The target is a DUF1273 domain-containing protein from a Clostridiales bacterium, and the sequence used may cover only one domain.

Target sequence: MIISFFGHSSYVYTIEDENRLLKMIEEVANGQSVDFYLGGYGDFDVLAKHCANQYKQKHIGSKLVFVTPYINEWLDSRKEYIRENYDETIYPELENVPLRYAISKRNEWIIRQSDYIFMFVKTHFGGAYKALIYAEKHKKKYANVFNGDFELY

Its site was largely helical, with a short loop at Val12 to Thr14. Hydrophobic side chains such as Val46, Leu47 and Tyr81 lay among charged and polar ones, including Glu18, Asp43, Lys49, His50, Glu80, Glu84 and Asn85.

Starting minibinder: MTKEERKEAVREAAKLILDLAKTAPPEQLDELEKIRKDAYSFVEKHLPSLLTSEAEYLFVQAKIVIHQRIAARQ

A model of the two together, with the target as the first chain:
């Protein structure tokens, strides 16, 4: 089972949001081993990684997977951090994508691989909103954790 | 210092900032947020190999507490 996360990088989350995300992960995963596809940046991505790691500690075979947008010296400079904080690294085949689009194309690839997606989207602009729209367009199962709603769109 | 001791030092700094976020007087919260943001950015930019997932979490938790307390001053 593959679970991924997209949320606003600068939005400040509450402890209640963290507890809700933990509960929703348990409900969706239903005790299965999960590959968590990660590699975003910002407050929600840090929170999501924390919650994913807590699930992994309870569920044998689950892993934190870093999905890199780059395979150049950017990745090399981070290899030790990645090795210590993630179980695997995946590079989507983005060699034909201009570098300025690498992050968005990595995000689209993650969405296509995902069995379920947790969103924290409050505003109708930015990378998280674009991820939500892409997921809707591709009929992916997702929940927007904002305001405590657990609705599939 | 060993690398593990340096990682622990970063974690302890983040933890101290979180403790201050909870206890600092309200008039100090804006300056504390600047200190927290600068410390997190410095480690992330210049010392990324020392920024463990636990330390990242503590920096973000401190941000959450500071922003909630700033909002509560209204």
């Amino acid at each position: 089972m593959i679970i991924s996360f997209f949320g606003h990088s600068s939005y400040v989350y509450t402890i209640e949001d963290e507890n809700r995300l933990l509960k929703m992960i348990e409900e969706v995963a239903n005790g299965q081993s999960v590959d968590f596809y990660l590699g975003g940046y910002g407050d929600f991505d840090v929170l999501a990684k924390h919650c994913a790691n807590q699930y992994k500690q309870k569920h044998i075979g689950s892993k934190l997977v870093f999905v890199t947008p780059y395979i150049n010296e950017w990745l090399d400079s981070r290899k030790e951090y990645i090795r210590e904080n993630y179980d695997e690294t995946i590079y989507p085949e983005l060699e034909n994508v201009p570098l300025r689009y690498a992050i968005s194309k990595r995000n689209e690839w993650i969405i296509r691989q995902s069995d379920y997606i947790f969103m924290f989207v409050k505003t109708h602009f930015g990378g998280a909103y674009k991820a939500l729209i892409y997921a809707e367009k591709h009929k992916k199962k997702y929940a927007n954790v904002f305001n405590g709603d657990f609705e599939l769109y | 210092m060993t690398k593990e001791e340096r990682k622990e030092a970063v974690r302890e700094a983040a933890k101290l900032i979180l403790d201050l976020a909870k206890t600092a007087p309200p008039e100090q919260l804006d300056e504390l947020e600047k200190i927290r943001k600068d410390a997190y950015s410095f480690v992330e930019k210049h010392l990324p190999s020392l920024l463990t997932s636990e330390a990242e979490y503590l920096f973000v938790q401190a941000k959450i507490v500071i922003h909630q307390r700033i909002a509560a001053r209204q």

This 74-residue binder met the site mainly through its third helix. Each design below was made from the best one so far, called the parent. All complexes were modelled, and every outcome is a prediction drawn from those models rather than a measurement.

## Design 1: P48I

Pro48, in the binder's second helix, only grazed the target's Tyr81. The binder with P48I was predicted to bind more strongly than the parent and took its place. Ile48 packed against Tyr81, probably because its larger hydrocarbon side chain could cover more of the ring.

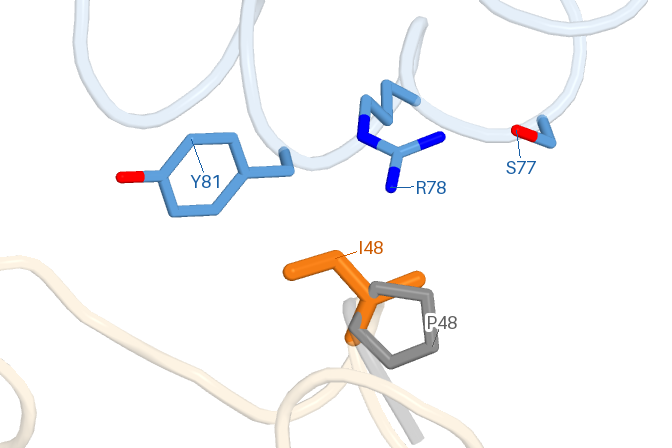
P48I near Ser77, Arg78 and Tyr81, with the old side chain in gray, the new one in orange and target residues in blue. Throughout, dashed lines are the polar contacts of just the one model drawn; the text counts only contacts that most of the models share.

## Design 2: E56D

Glu56, in the binder's third helix, packed on the target's Val46, formed a salt bridge with Lys49 and hydrogen-bonded to Tyr81. Modelling placed E56D below the parent. Asp56 kept the Val46 and Tyr81 contacts but lost the salt bridge. Aspartate carries the same charge on a side chain one carbon shorter, which suggests that reach mattered.

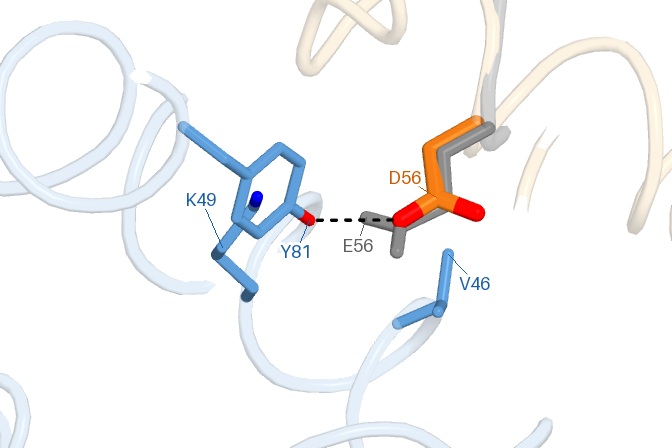
E56D beside target Val46, Lys49 and Tyr81.

## Design 3: Y57W

The binder's neighbouring Tyr57 hydrogen-bonded to the target's Glu18 and rested against Glu18 and His50. The Y57W variant was predicted to be the weaker binder.

Trp57 packed on target Glu18, Leu47 and His50, but its hydrogen bond went to His50 instead of Glu18. Elsewhere, binder Leu51 gained a backbone hydrogen bond to target Asn85, while binder Ser53 and Gln61 lost their bonds to target Lys49 and Glu18, respectively. The bulkier ring, lacking tyrosine's hydroxyl, may have unsettled the surrounding polar network.

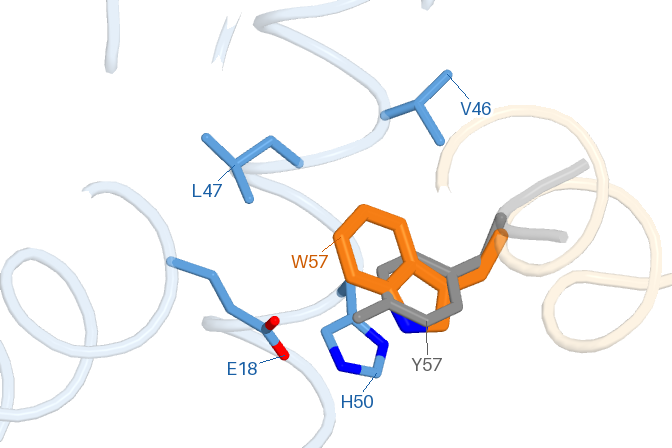
Y57W among target Glu18, Val46, Leu47 and His50.

## Design 4: V60S

Val60, a turn further along the binder's helix, lay against the target's Asp43 and Val46. The computed consequence of V60S was a loss in binding. Ser60 touched only Val46, and binder Lys63 stopped packing on Asp43. Binder Ser49 gained contact with target Glu80, and the Leu51 backbone bond appeared again, but a small polar serine probably left too much of valine's space unfilled.

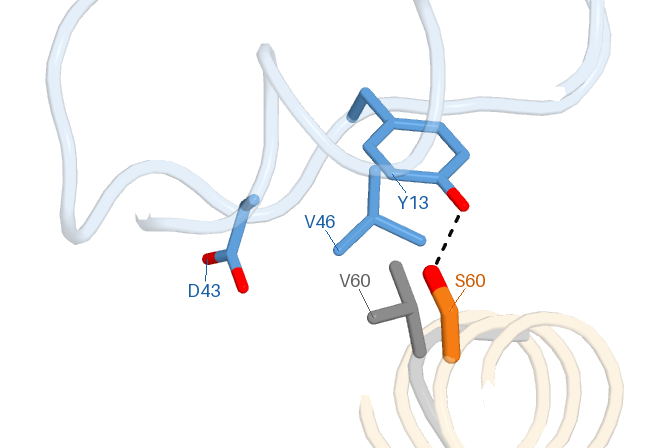
V60S near target Tyr13, Asp43 and Val46.

## Design 5: S49R and E56F

Ser49, in the binder's second helix, just brushed the target's Glu80, while Glu56 engaged target Val46, Lys49 and Tyr81. The binder with S49R and E56F was predicted to be far weaker than the parent. No reliable arrangement of the complex emerged, so new contacts could not be read. Phenylalanine cannot make glutamate's polar bonds, but the arginine may also have contributed.

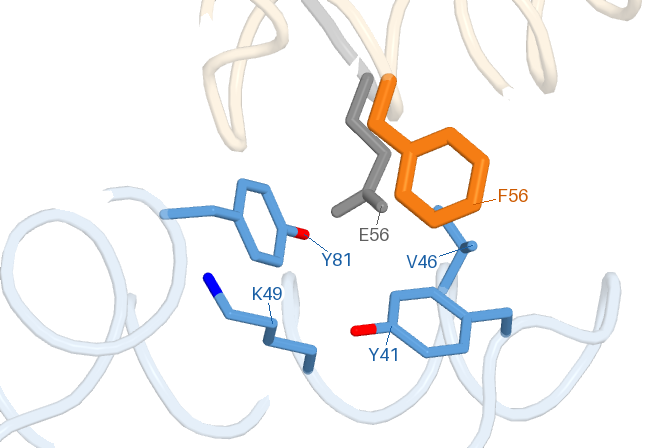
E56F beside target Tyr41, Val46, Lys49 and Tyr81.

## Design 6: E56F and Y57S

Here E56F was paired with Y57S, replacing both the binder's glutamate at target Lys49 and Tyr81 and its tyrosine at target Glu18 and His50. Modelling put the pair far below the parent. The binder's placement was again uncertain. Losing a carboxylate and an aromatic ring side by side plausibly stripped the centre of the interface, although the blame could not be divided.

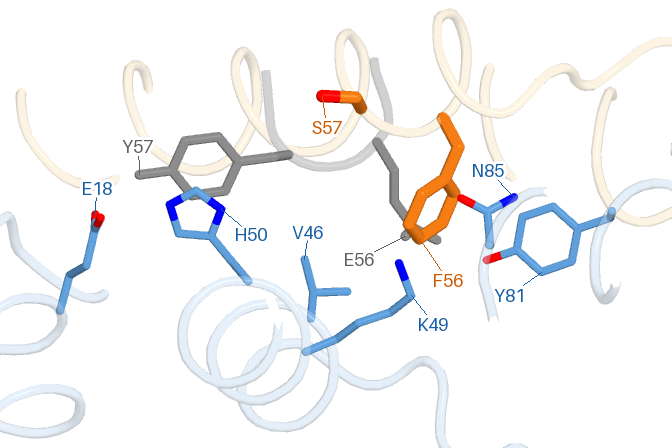
E56F and Y57S with target Glu18, Val46, Lys49, His50, Tyr81 and Asn85.

## Design 7: E56I

E56I put a branched hydrocarbon where the binder's glutamate had met target Val46, Lys49 and Tyr81. This variant was expected to bind far more weakly than the parent, and it yielded no trustworthy model of the complex. With nothing else changed, the result pointed directly to position 56. Isoleucine could in principle pack on valine, but it offers no polar partner to the lysine or the tyrosine hydroxyl.

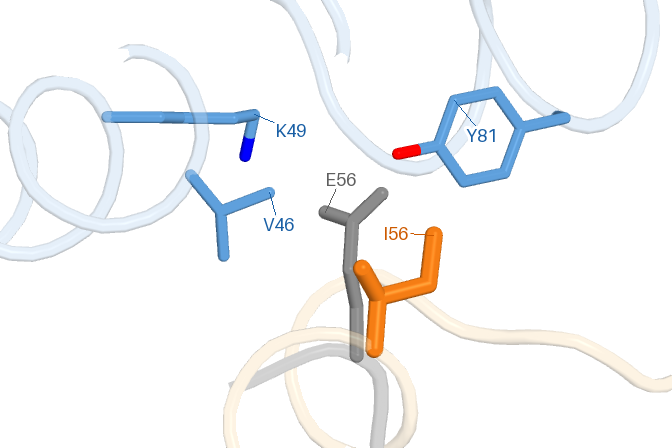
E56I next to target Val46, Lys49 and Tyr81.

## Design 8: K3R and Q61K

Lys3, in the binder's first helix, formed a salt bridge with the target's Glu80, and Gln61, in the third, hydrogen-bonded to target Glu18. Together, K3R and Q61K brought a large predicted gain in binding. This design, which retained P48I, became the parent.

Arg3 bridged both Glu80 and Glu84, as arginine's broad guanidinium group is well suited to do. Lys61 made no lasting contact, though its positive charge may have complemented the acidic surface nearby. Binder Tyr57 also gained packing on target Leu47, and the Leu51 backbone bonded to target Asn85. Neither change was tried alone, so the credit belonged to the pair.

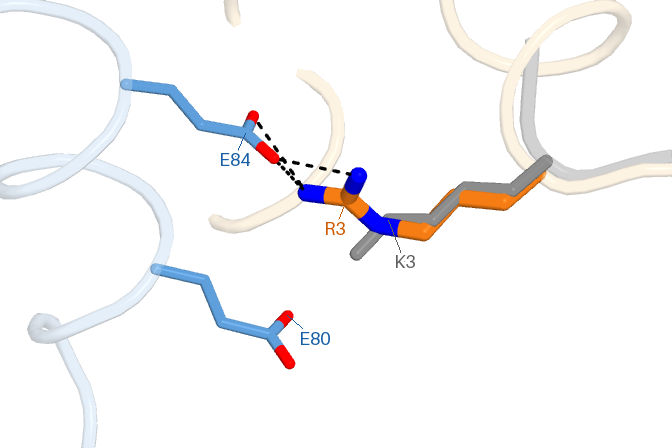
K3R facing target Glu80 and Glu84.

## Design 9: L16R

Leu16, in the binder's first helix, had no regular contact with the target. The binder with L16R was predicted to be much weaker than the parent. Arg16 did not engage the target either, and binder Gln68 even gained packing on target Thr14, so the contacts did not explain the loss. One possibility is that the leucine helped hold the binder's helices together, a role poorly suited to a charged residue.

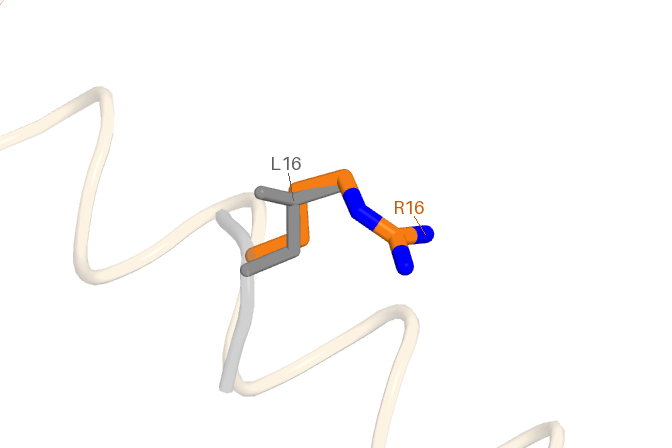
L16R, with no target residue close enough to be drawn.

## Design 10: K22E

Lys22, later in the same binder helix, also lay clear of the target. Modelling placed K22E about level with the parent, which was kept. Glu22 formed no stable contact, suggesting that the charge at this position mattered little.

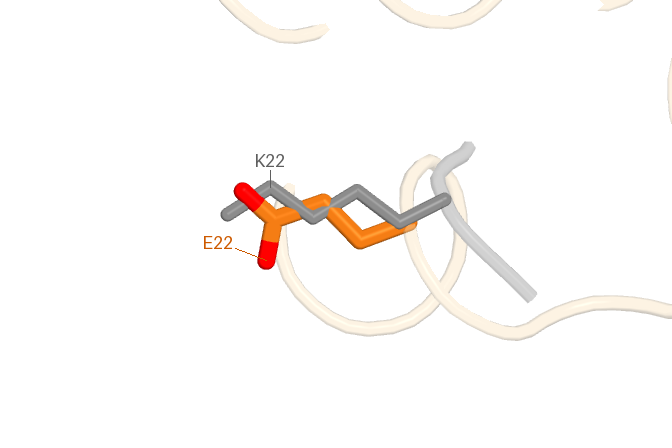
K22E, with no target residue near enough to show.

## Design 11: E44K

Glu44, in the binder's second helix, had no consistent partner on the target. The E44K variant was predicted to be neither clearly stronger nor weaker, and it was not carried forward. Lys44 likewise stayed off the interface. Binder Lys63 lost its packing on target Asp43, apparently at little cost.

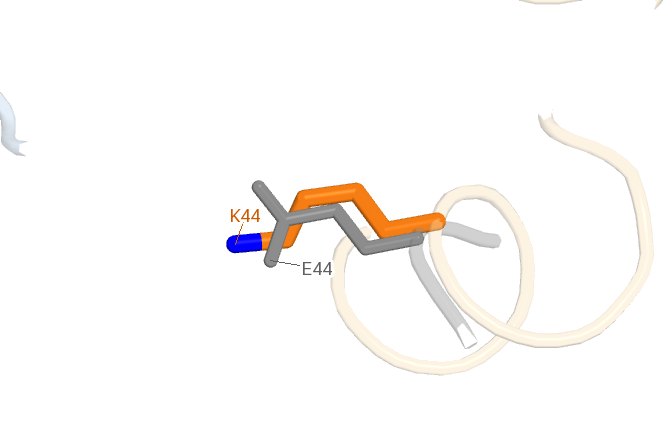
E44K, with no target residue within drawing range.

## Design 12: Q68E and A71K

Late in the binder's third helix, Gln68 hydrogen-bonded to the target's Glu16, while Ala71 made no persistent contact. Q68E and A71K made essentially no difference to computed binding, so the parent stood. Glu68 instead packed on target Ile15 and hydrogen-bonded to its backbone, and Lys71 found no partner. One edge interaction seemed to have been traded for another of similar value.

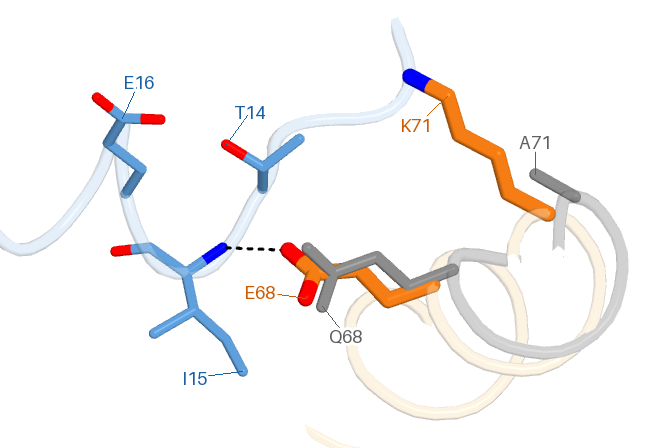
Q68E and A71K near target Thr14, Ile15 and Glu16.

## Design 13: T52G and R73A

Thr52, in the loop before the binder's third helix, lightly touched the target's Asn85, and Arg73, near that helix's end, had no regular contact. The binder with T52G and R73A was predicted to be comparable to the parent and was set aside. Gly52 still skimmed Asn85, Ala73 remained uninvolved, and binder Gln68 gained packing on target Thr14. Neither original side chain appeared to contribute much.

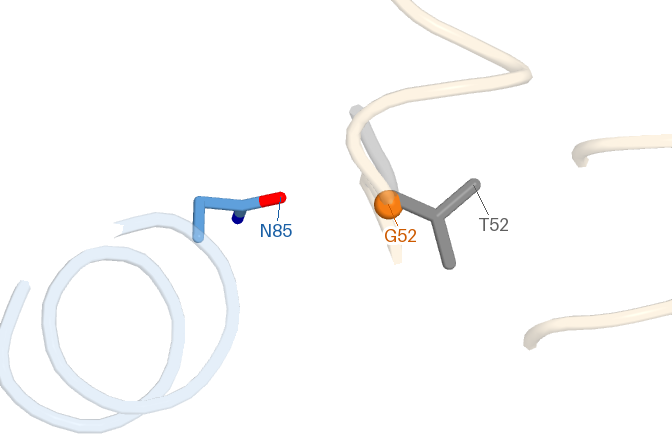
T52G beside target Asn85.

## Design 14: L51K

Leu51, in the same binder loop, packed on the target's Tyr81 and hydrogen-bonded through its backbone to Asn85. Modelling placed L51K below the parent.

Lys51 still touched Tyr81, but the backbone bond disappeared. So did binder Ile48's packing on Tyr81, Glu56's salt bridge to target Lys49 and Gln68's bond to target Glu16. A flexible, charged side chain probably seated the loop less well than leucine, with effects spreading along the interface.

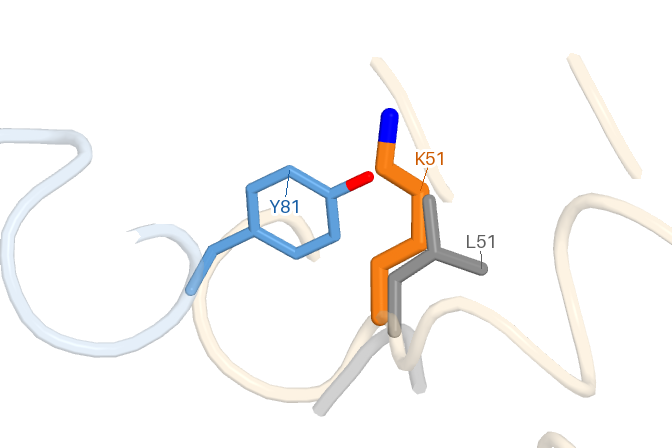
L51K against target Tyr81.

## Design 15: L51V and Y57L

L51V shortened the binder's leucine at target Tyr81 and Asn85, while Y57L removed the tyrosine that engaged target Glu18, Leu47 and His50. The variant was predicted to be by far the weaker binder, and its position on the target could not be established. Both replacements were hydrophobic, which suggested that shape or the tyrosine's hydroxyl also mattered, though their effects could not be separated.

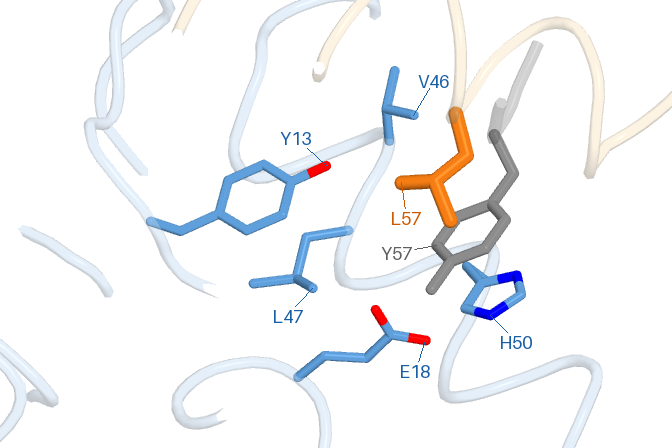
Y57L among target Tyr13, Glu18, Val46, Leu47 and His50.

## Design 16: E56L

E56L replaced the binder's glutamate at target Val46, Lys49 and Tyr81 with a nonpolar residue of similar size. The computed consequence was a large loss in binding.

Leu56 kept only the packing on Val46. Binder Ile48 and Leu51 both came away from Tyr81, and the Leu51 backbone bond was lost, although Gln68 gained contact with target Thr14. Glutamate's polar bonds may therefore have helped hold the neighbouring hydrophobic contacts in place.

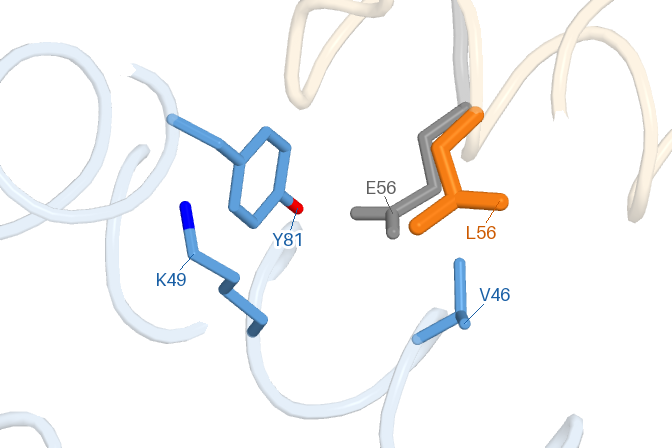
E56L alongside target Val46, Lys49 and Tyr81.

## Design 17: E56D

E56D was tried again, now in the parent carrying Arg3 and Lys61, where Glu56 still met target Val46, Lys49 and Tyr81. This binder was predicted to be weaker than the parent. Asp56 once more kept Val46 and Tyr81 but missed Lys49, and binder Leu51 lost its backbone bond to target Asn85. Aspartate cost less than the nonpolar replacements, suggesting that the carboxylate mattered most and side-chain length next.

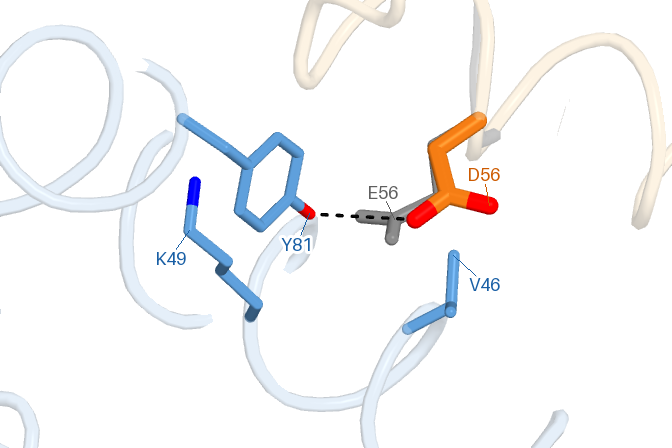
E56D with target Val46, Lys49 and Tyr81.

## Design 18: Y57T and H67L

The binder's Tyr57 engaged target Glu18, Leu47 and His50, while His67, further along the third helix, rested on target Val12. Modelling placed Y57T with H67L far below the parent and gave no dependable view of the complex. Threonine has a hydroxyl but neither tyrosine's reach nor its ring. That could account for the loss, but H67L may have shared in it.

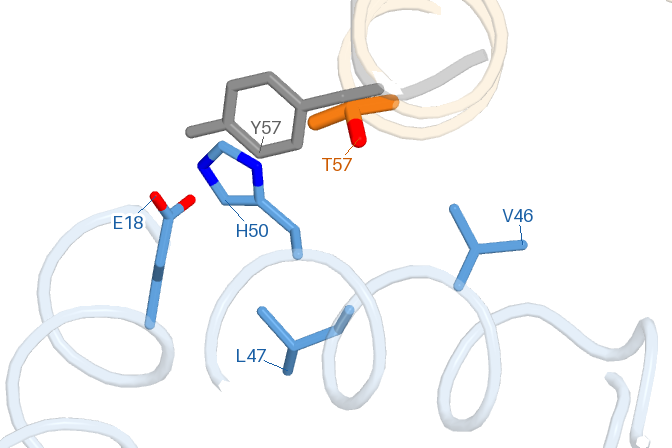
Y57T near target Glu18, Val46, Leu47 and His50.

## Design 19: V60H

In this parent, the binder's Val60 nestled against target Asp43, Val46 and Leu47. The V60H variant was predicted to bind far more weakly. His60 kept Asp43 and Val46, but it lost contact with Leu47, as did binder Tyr57 and Ile64. Binder Gln68 also lost its bond to target Glu16. Serine had seemed too small here and histidine seemed too bulky, and both were more polar than valine.

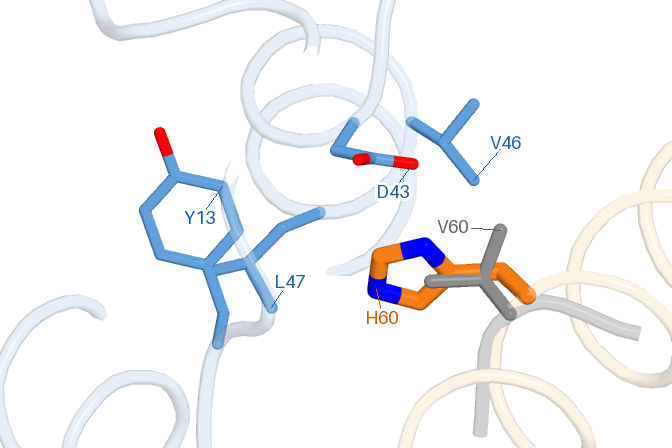
V60H among target Tyr13, Asp43, Val46 and Leu47.

## The final design and its interface

Design 8 was the best overall, carrying K3R, P48I and Q61K. Its complex was modelled with confidence, and it was predicted to bind far better than the starting binder.

Final sequence: MTREERKEAVREAAKLILDLAKTAPPEQLDELEKIRKDAYSFVEKHLISLLTSEAEYLFVKAKIVIHQRIAARQ

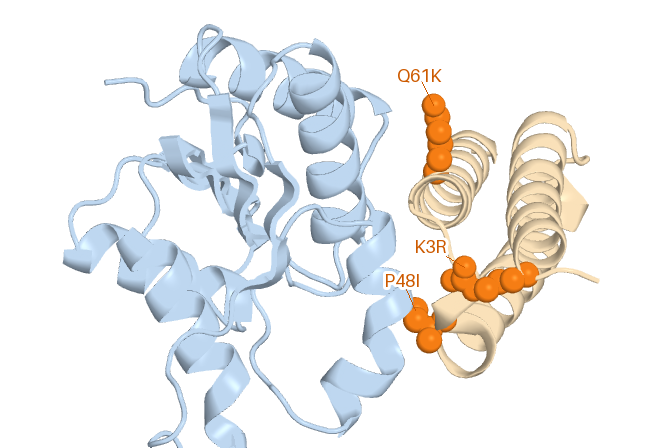
The whole final complex, with the target in pale blue, the binder in pale orange and side chains that differ from the start as orange spheres.

The predictions favored an interface centred on three residues of the binder's third helix. Position 56 called for glutamate, long enough to pair with target Lys49 while bonding to Tyr81. Position 57 did best with tyrosine, its hydroxyl on target Glu18 and its ring against Leu47 and His50. Position 60 suited a compact hydrophobic valine against target Asp43, Val46 and Leu47.

Around this centre, the models favored hydrophobic Ile48 and Leu51 on the target's Tyr81, and Arg3 facing target Glu80 and Glu84, with the caveat that Arg3 arrived together with Lys61. Other binder contacts were never changed and so remained untested: Lys7 with target Glu84, Ser53 with Lys49 and Asn85, Lys63 with Asp43, and Ile64 with Tyr13 to Ile15 and Leu47.

The changes tried at binder positions 22, 44, 52, 68, 71 and 73 were tolerated without predicted benefit. The predictions argued against shorter or nonpolar side chains at 56, replacing the tyrosine at 57, small polar or bulky residues at 60, and a positive charge at 51 or at 16, even though position 16 lay off the interface.